Design review: a minibinder against a DUF2531 family protein

Target, a DUF2531 family protein from Stenotrophomonas koreensis: MGMIGSWLLLAAVAAADTQWQPPPAELRGVWFQQDPEQLQCQRLLQARDPWEHEGSVLIGALWIDDRVLHNWADYGEGDIHQVVRSVQVSPTQWQLEVSVGIDTLPDLEQDSSFPLWLSLADGVLVWHEQTGQRYTRAWQRCSDLPPRPDGN

Starting binder, 66 residues: DVEVLDYDEFWERFSARFAGYVRTRAEEHNRARAARRFHFLQRHSNLSFDEVIDENEAEIIAEIEA

Backbone model:
């Protein structure tokens, strides 16, 4: 029961001032859905400037940095997740609670949260939304995060 | 069991279903936003594509036309 006790203590402290937590450092990077030839990843790796054409080589990527988990759409839009709560349950498994904004950062007061389970094995990230329909996707790591055009 | 559509498949069906409500660039953008929102709703429910659309049609149209 030590993890449960530690979680309760952390929850009590966090309840005083709810803030977003960074996504797990081990998961940060650019990921694409698994496919045998990894064509989306190859296009990104071969791009001289991934930000040309409004970042079109990033379309369909899962972008994880120290602020968001972002399912990348046209123009840098898409589903943008921020972490409400994070528990690492093993060296390769995380149980998160996330809130999601569609084309924007989520609003903690208006956007509901949901359980998101992440597991990592052999370069494959399994993204499992623990919800009614149990939406699961597998992602392959492509690269570290390219620097944003403004230097970030 | 209800099959959760991949986003590309959802978008193909959603965009076609509401093509008649899109006349401006703002409405094009609003339809794309609505599609992502209602794809999220489908995969966090036990509803089929048709059920999501039928239950939310008025809200979807209002969002597109806003």

The site spans target strands bearing D79, V100, I102, F114, E129 and R137, and loops bearing E77, D103 and T131 to Y135. The binder meets it with helix 2, the loop that follows, and its N-terminal loop. All structures and binding effects here are inferred by computation, not observed.

Round 1. In the presence of R33K, N46V and L47Y, predicted binding appears unaffected. On helix 2, R33 touches the target's I102 and D103, whereas lysine forms a salt bridge with target E77. In the loop, position 46 still only grazes target Q133, and 47 keeps its backbone hydrogen bond to it. Binder D6 loses its salt bridge to target R137. The starting design remains the running best.

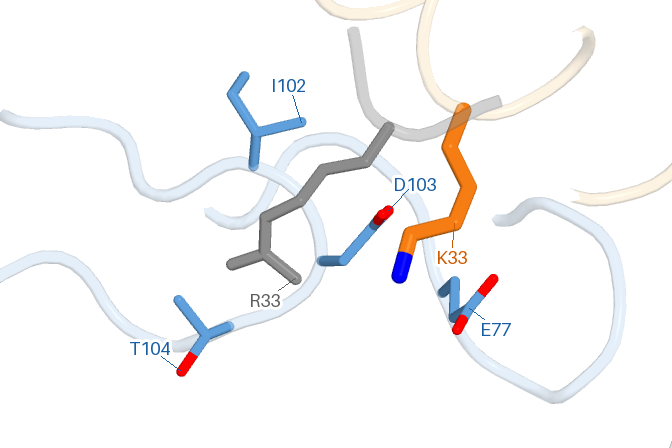
R33K near E77, I102 and D103, with the old side chain gray, the new one orange and target residues blue. In every panel, a dashed line is a polar contact in that particular model; the discussion ignores those that don't recur across predictions.

Round 2. Carrying E3S, H29Y and H44N, the binder is predicted to be weaker than the running best, with no reliable pose. E3 and H29 hardly reach the target, but H44 on helix 2 lies against target F114 and T131 and hydrogen-bonds to E129. Losing that ring is a plausible cause, though it is not tested alone.

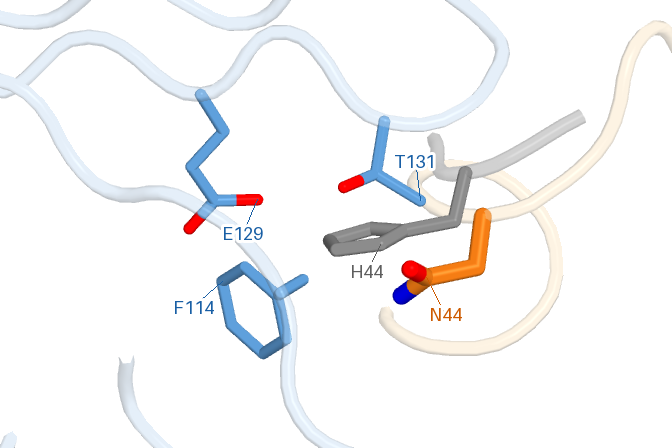
H44N beside the target's F114, E129 and T131.

Round 3. R43N brings a decline in predicted affinity, and the pose becomes uncertain. From helix 2, R43 forms salt bridges with target D79 and E129 and rests against Y135. Asparagine is neutral and much shorter, so it probably cannot span the two acids.

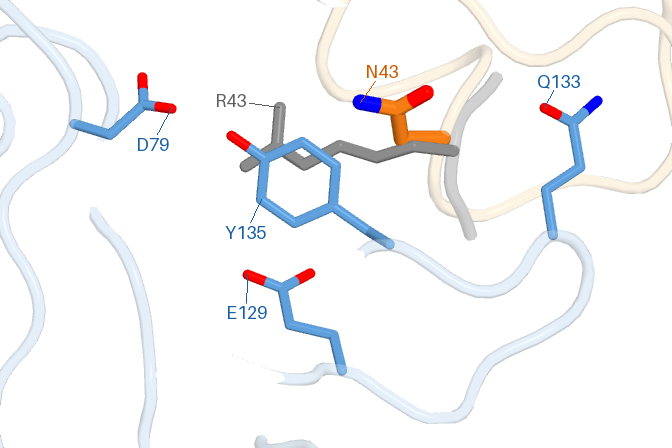
R43N among the target's D79, E129, Q133 and Y135.

Round 4. Consider R33Q: modelled affinity is neither raised nor lowered. Glutamine gives up arginine's hydrogen bond to the backbone of target I102 and makes one to D103. With lysine also tolerated, this position seems to accept a flexible polar side chain, charged or not. The running best stands.

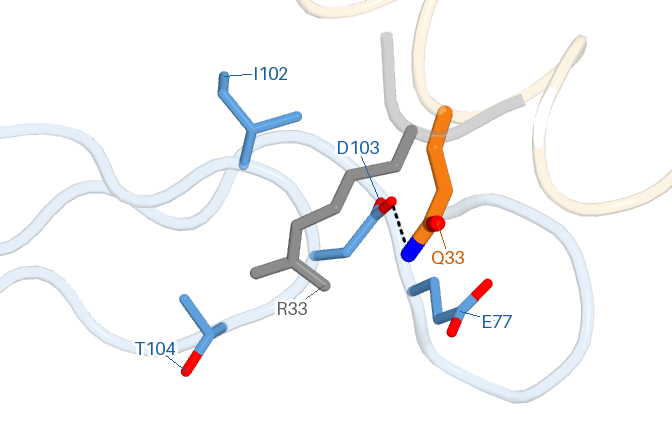
R33Q near the target's E77, I102 and D103.

Round 5. The consequence of S45P for complex formation is a predicted loss, with no dependable pose. S45, just past helix 2, makes a backbone hydrogen bond to target Q133. Proline has no amide hydrogen and restricts the backbone, which may distort this loop.

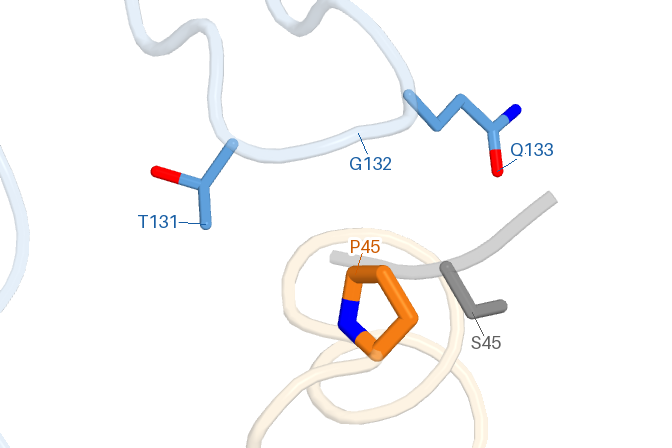
S45P beside the target's T131, G132 and Q133.

Round 6. With R36H, predicted binding appears diminished, and the binder cannot be placed with confidence. R36 on helix 2 bridges target E77 and D103 while lying over G78. Histidine, shorter and mostly uncharged, is unlikely to satisfy both acids.

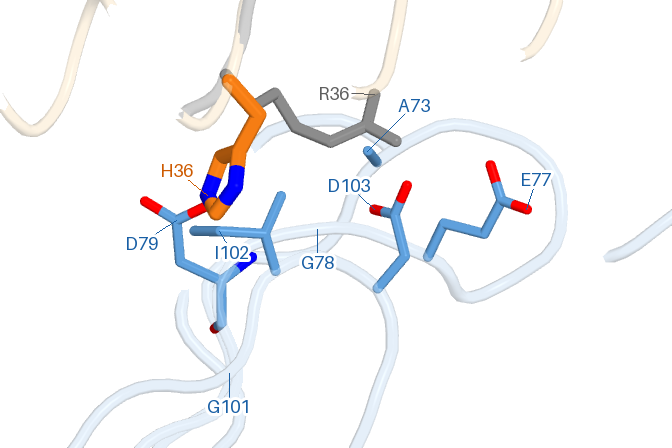
R36H, laid onto the earlier design's pose, near the target's E77, G78 and D103.

Round 7. Carrying Q42F, the binder is predicted to be stronger, and it becomes the running best. This helix 2 position keeps its backbone hydrogen bond to target Q133, and the new ring also lies against that residue. The added surface seems to outweigh the loss of backbone hydrogen bonds from binder R43 to target T131, and from binder S45 and L47 to Q133.

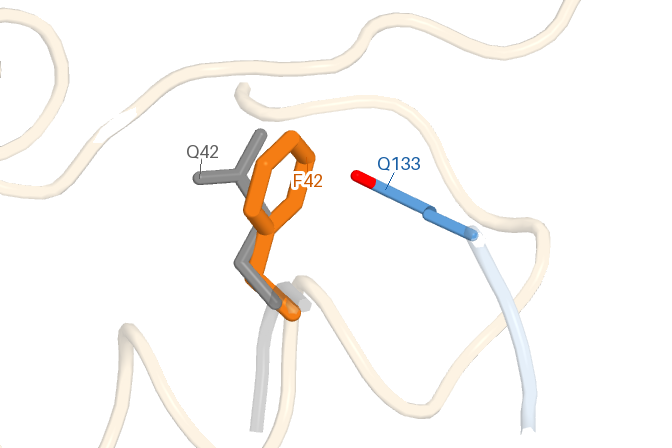
Q42F beside the target's Q133.

Round 8. H39S brings a steep decline in predicted affinity. H39 on helix 2 rests against target Y135, while serine makes no lasting contact. Binder Y7 now meets Y135, and the contacts around target Q133 shift, with S45 gaining hydrogen bonds and F42 losing one. Neither apparently makes up for the missing ring.

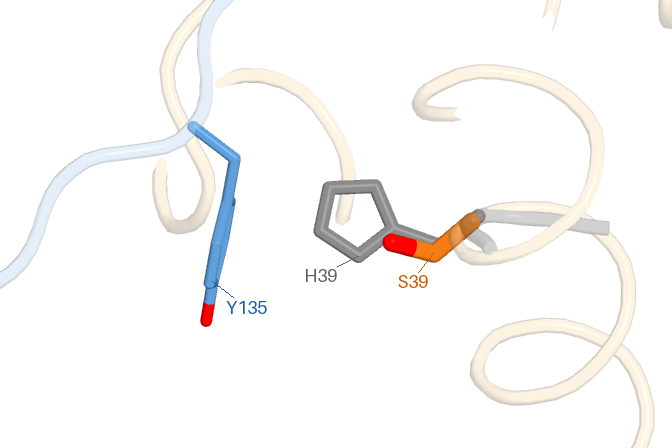
H39S beside the target's Y135.

Round 9. Consider E3L, H29M and R43F: modelled affinity is sharply lowered, and no reliable pose emerges. In the running best, E3 hydrogen-bonds through its backbone to target Q133, and H29 hydrogen-bonds to target E77. Phenylalanine at 43 offers bulk but no charge for target D79 and E129. That echoes round 3, though all three changes may contribute.

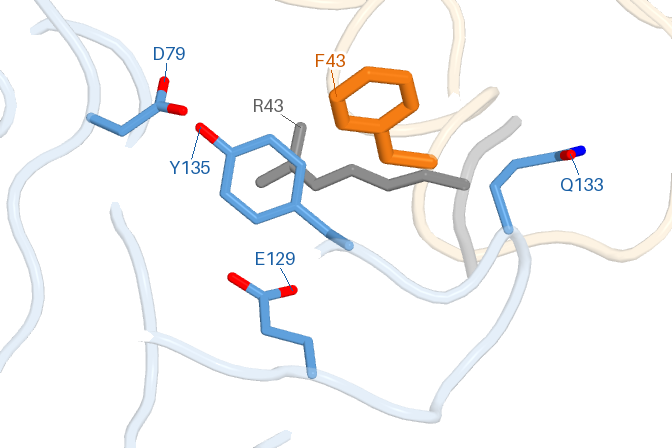
R43F among the target's D79, E129, Q133 and Y135.

Round 10. Y7Q makes no appreciable difference to predicted complex formation and is not kept. On helix 1, tyrosine only brushes target Y135 and R137, and glutamine only brushes N71, D79 and Y135. Binder L47 regains its bond to target Q133, without evident benefit.

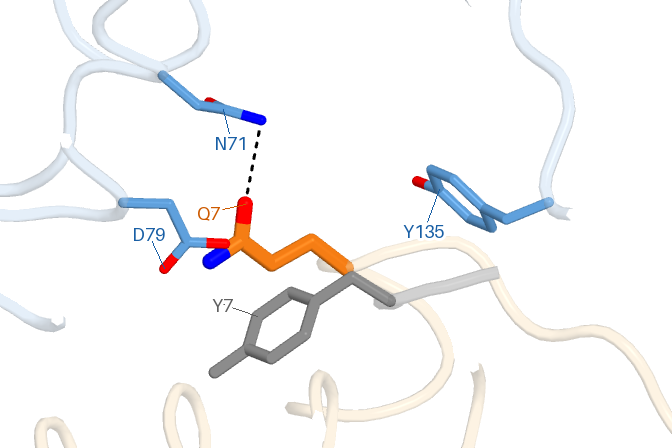
Y7Q near the target's N71, D79 and Y135.

Round 11. In the presence of D6P, R36M and R43Q, predicted binding appears greatly diminished, and the pose is unresolved. Proline replaces a loop residue that lies against target R137. Methionine and glutamine retain some of arginine's length but none of its charge, probably leaving target E77, D103, D79 and E129 without these salt bridges.

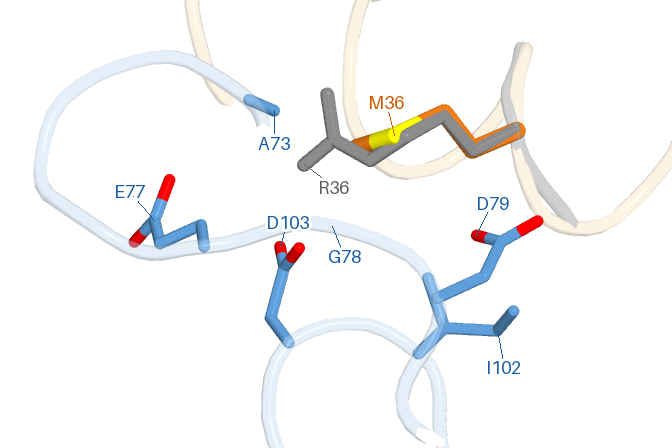
R36M, laid onto the earlier design's pose, near the target's E77, D79 and D103.

Round 12. Carrying V4I, L5K and R33Y, the binder is expected to be far weaker, with no trustworthy pose. V4 and L5 in the N-terminal loop skim target Q133, while R33 forms a salt bridge with target D103. Since glutamine is tolerated at 33, lost charge alone is a poor explanation. Tyrosine's rigid bulk or the loop changes could be responsible.

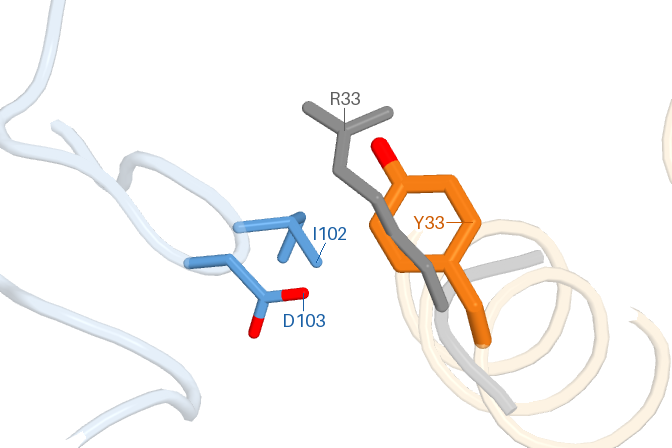
R33Y beside the target's I102 and D103.

Round 13. V2T, D6Y and R43Q together bring a large decline in predicted affinity and leave the pose in doubt. V2 touches target Q133, and D6 touches R137. Glutamine at 43 can hydrogen-bond but cannot form salt bridges with target D79 and E129, making it the leading suspect without clearing the other two.

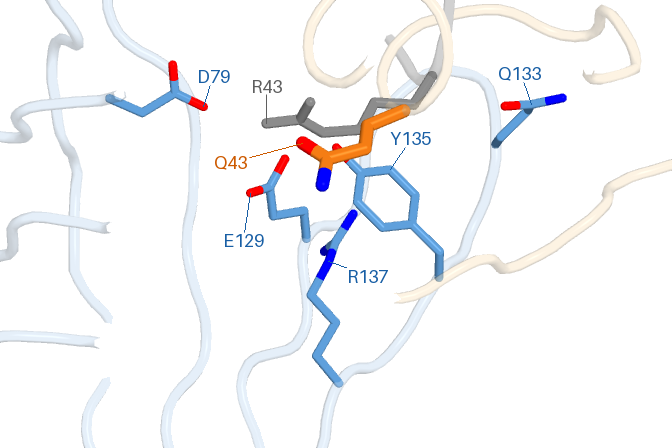
R43Q among the target's D79, E129 and Y135.

Round 14. Consider D6N, H29N and F42I: modelled affinity is greatly lowered, with no settled pose. D6 meets target R137, H29 hydrogen-bonds to E77, and F42 covers Q133. Isoleucine removes the ring gained in round 7, and both it and asparagine are relatively poor helix formers, but the causes cannot be separated.

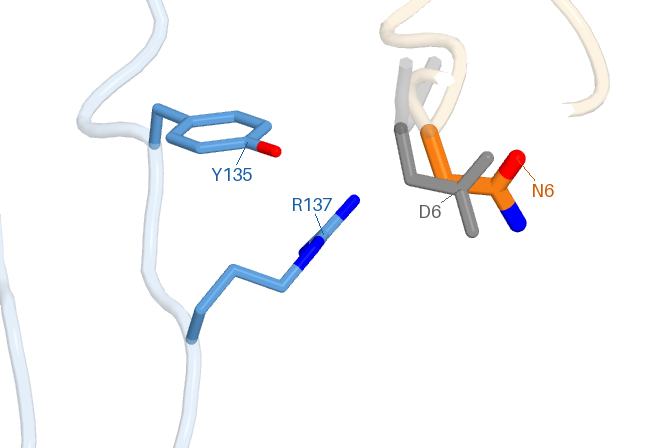
D6N, laid onto the earlier design's pose, near the target's Y135 and R137.

Round 15. W11K means a predicted loss in complex formation. Neither side chain at this helix 1 position has a stable contact with the target, yet binder R43 loses its salt bridge to target D79. Tryptophan may support the fold that positions helix 2, making the effect indirect.

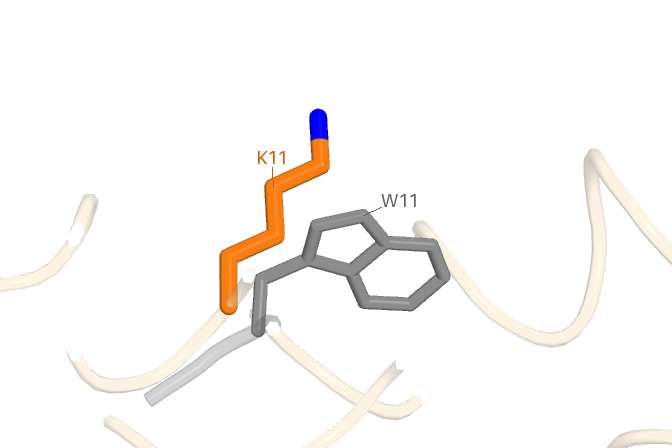
W11K, with no target residue close enough to be drawn.

Round 16. With D6T, Y7Q and F14L, predicted binding appears enhanced, and all three enter the running best. T6 keeps the contact with target R137, and L14 on helix 1, like F14, stays clear of the target. Q7 now hydrogen-bonds to target N71 and D79, and binder L47 regains its bond to Q133. Y7Q alone was neutral, so its companions may help place the glutamine or contribute on their own.

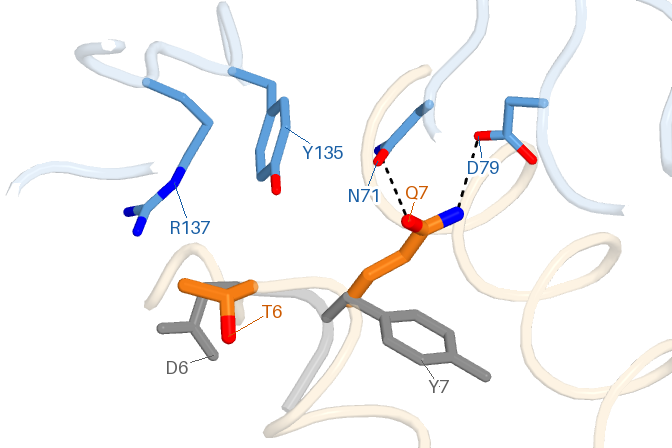
Y7Q and D6T near the target's N71, D79, Y135 and R137.

Round 17. Carrying L5Y, R43G and L47D, the binder is predicted to be much weaker and has no convincing pose. L5 just reaches target Y135, and L47 bonds to Q133 through its backbone. Glycine removes the whole side chain that links target D79, E129 and Y135, and may also loosen helix 2, a likely but unisolated cause.

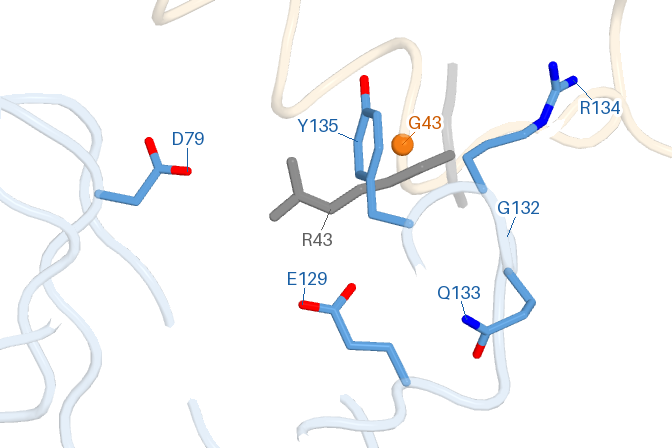
R43G among the target's D79, E129, Q133 and Y135.

Round 18. R33H, R36L and R43E bring a severe decline in predicted affinity, with no reliable placement. The three arginines supply salt bridges to target E77, D79, D103 and E129. Histidine and leucine are poor substitutes for that charge, and glutamate would be expected to repel D79 and E129.

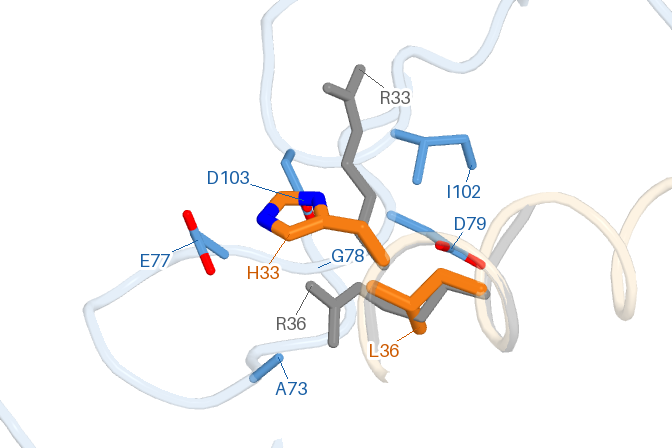
R36L and R33H, laid onto the earlier design's pose, near the target's E77, D79 and D103.

Round 19. Consider R31L, E63R and E65R: modelled affinity is raised, and all three are kept. Position 31 on helix 2 and positions 63 and 65 on helix 3 have no persistent target contact before or after, so contacts do not explain the gain. A more positive net charge might suit this acidic site, or the fold might be steadier.

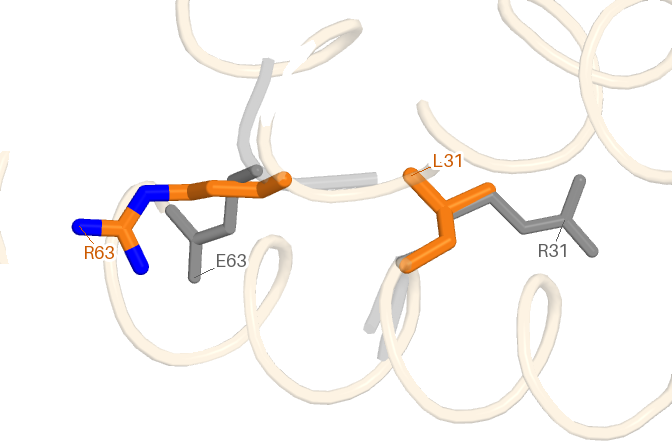
R31L and E63R, with no target residue close enough to be drawn.

The round 19 design is the best overall, carrying D6T, Y7Q, F14L, R31L, Q42F, E63R and E65R. It is predicted to bind far better than the start, with a confidently modelled interface.

Final binder: DVEVLTQDEFWERLSARFAGYVRTRAEEHNLARAARRFHFLFRHSNLSFDEVIDENEAEIIARIRA

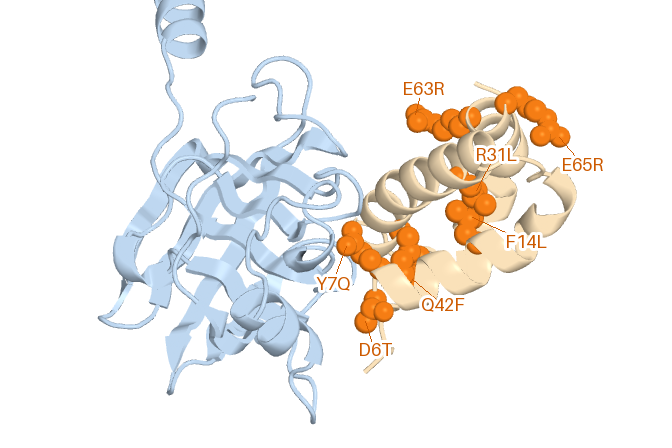
The final complex, with the target pale blue, the binder pale orange and side chains that differ from the start as orange spheres.

For this target, the predictions favor two long, positive side chains on helix 2: binder R43 for target D79 and E129, and binder R36 for target E77 and D103. Every variant replacing either fares worse. Binder position 33 is more forgiving, accepting lysine or glutamine.

They also favor rings around those salt bridges, with binder H39 against target Y135 and F42 against Q133. Binder H44 meets target F114 and E129, though it is changed only in combination. Binder F40 covers the hydrophobic target residues V100, I102 and F114, and is never varied. At the edge, binder T6 and Q7 suit target R137 and D79 when accompanied by L14.

The predictions argue against short, neutral or acidic replacements at binder positions 36 and 43, a small side chain at 39, proline at 45, and lysine in place of W11, even though that tryptophan has no steady contact with the target.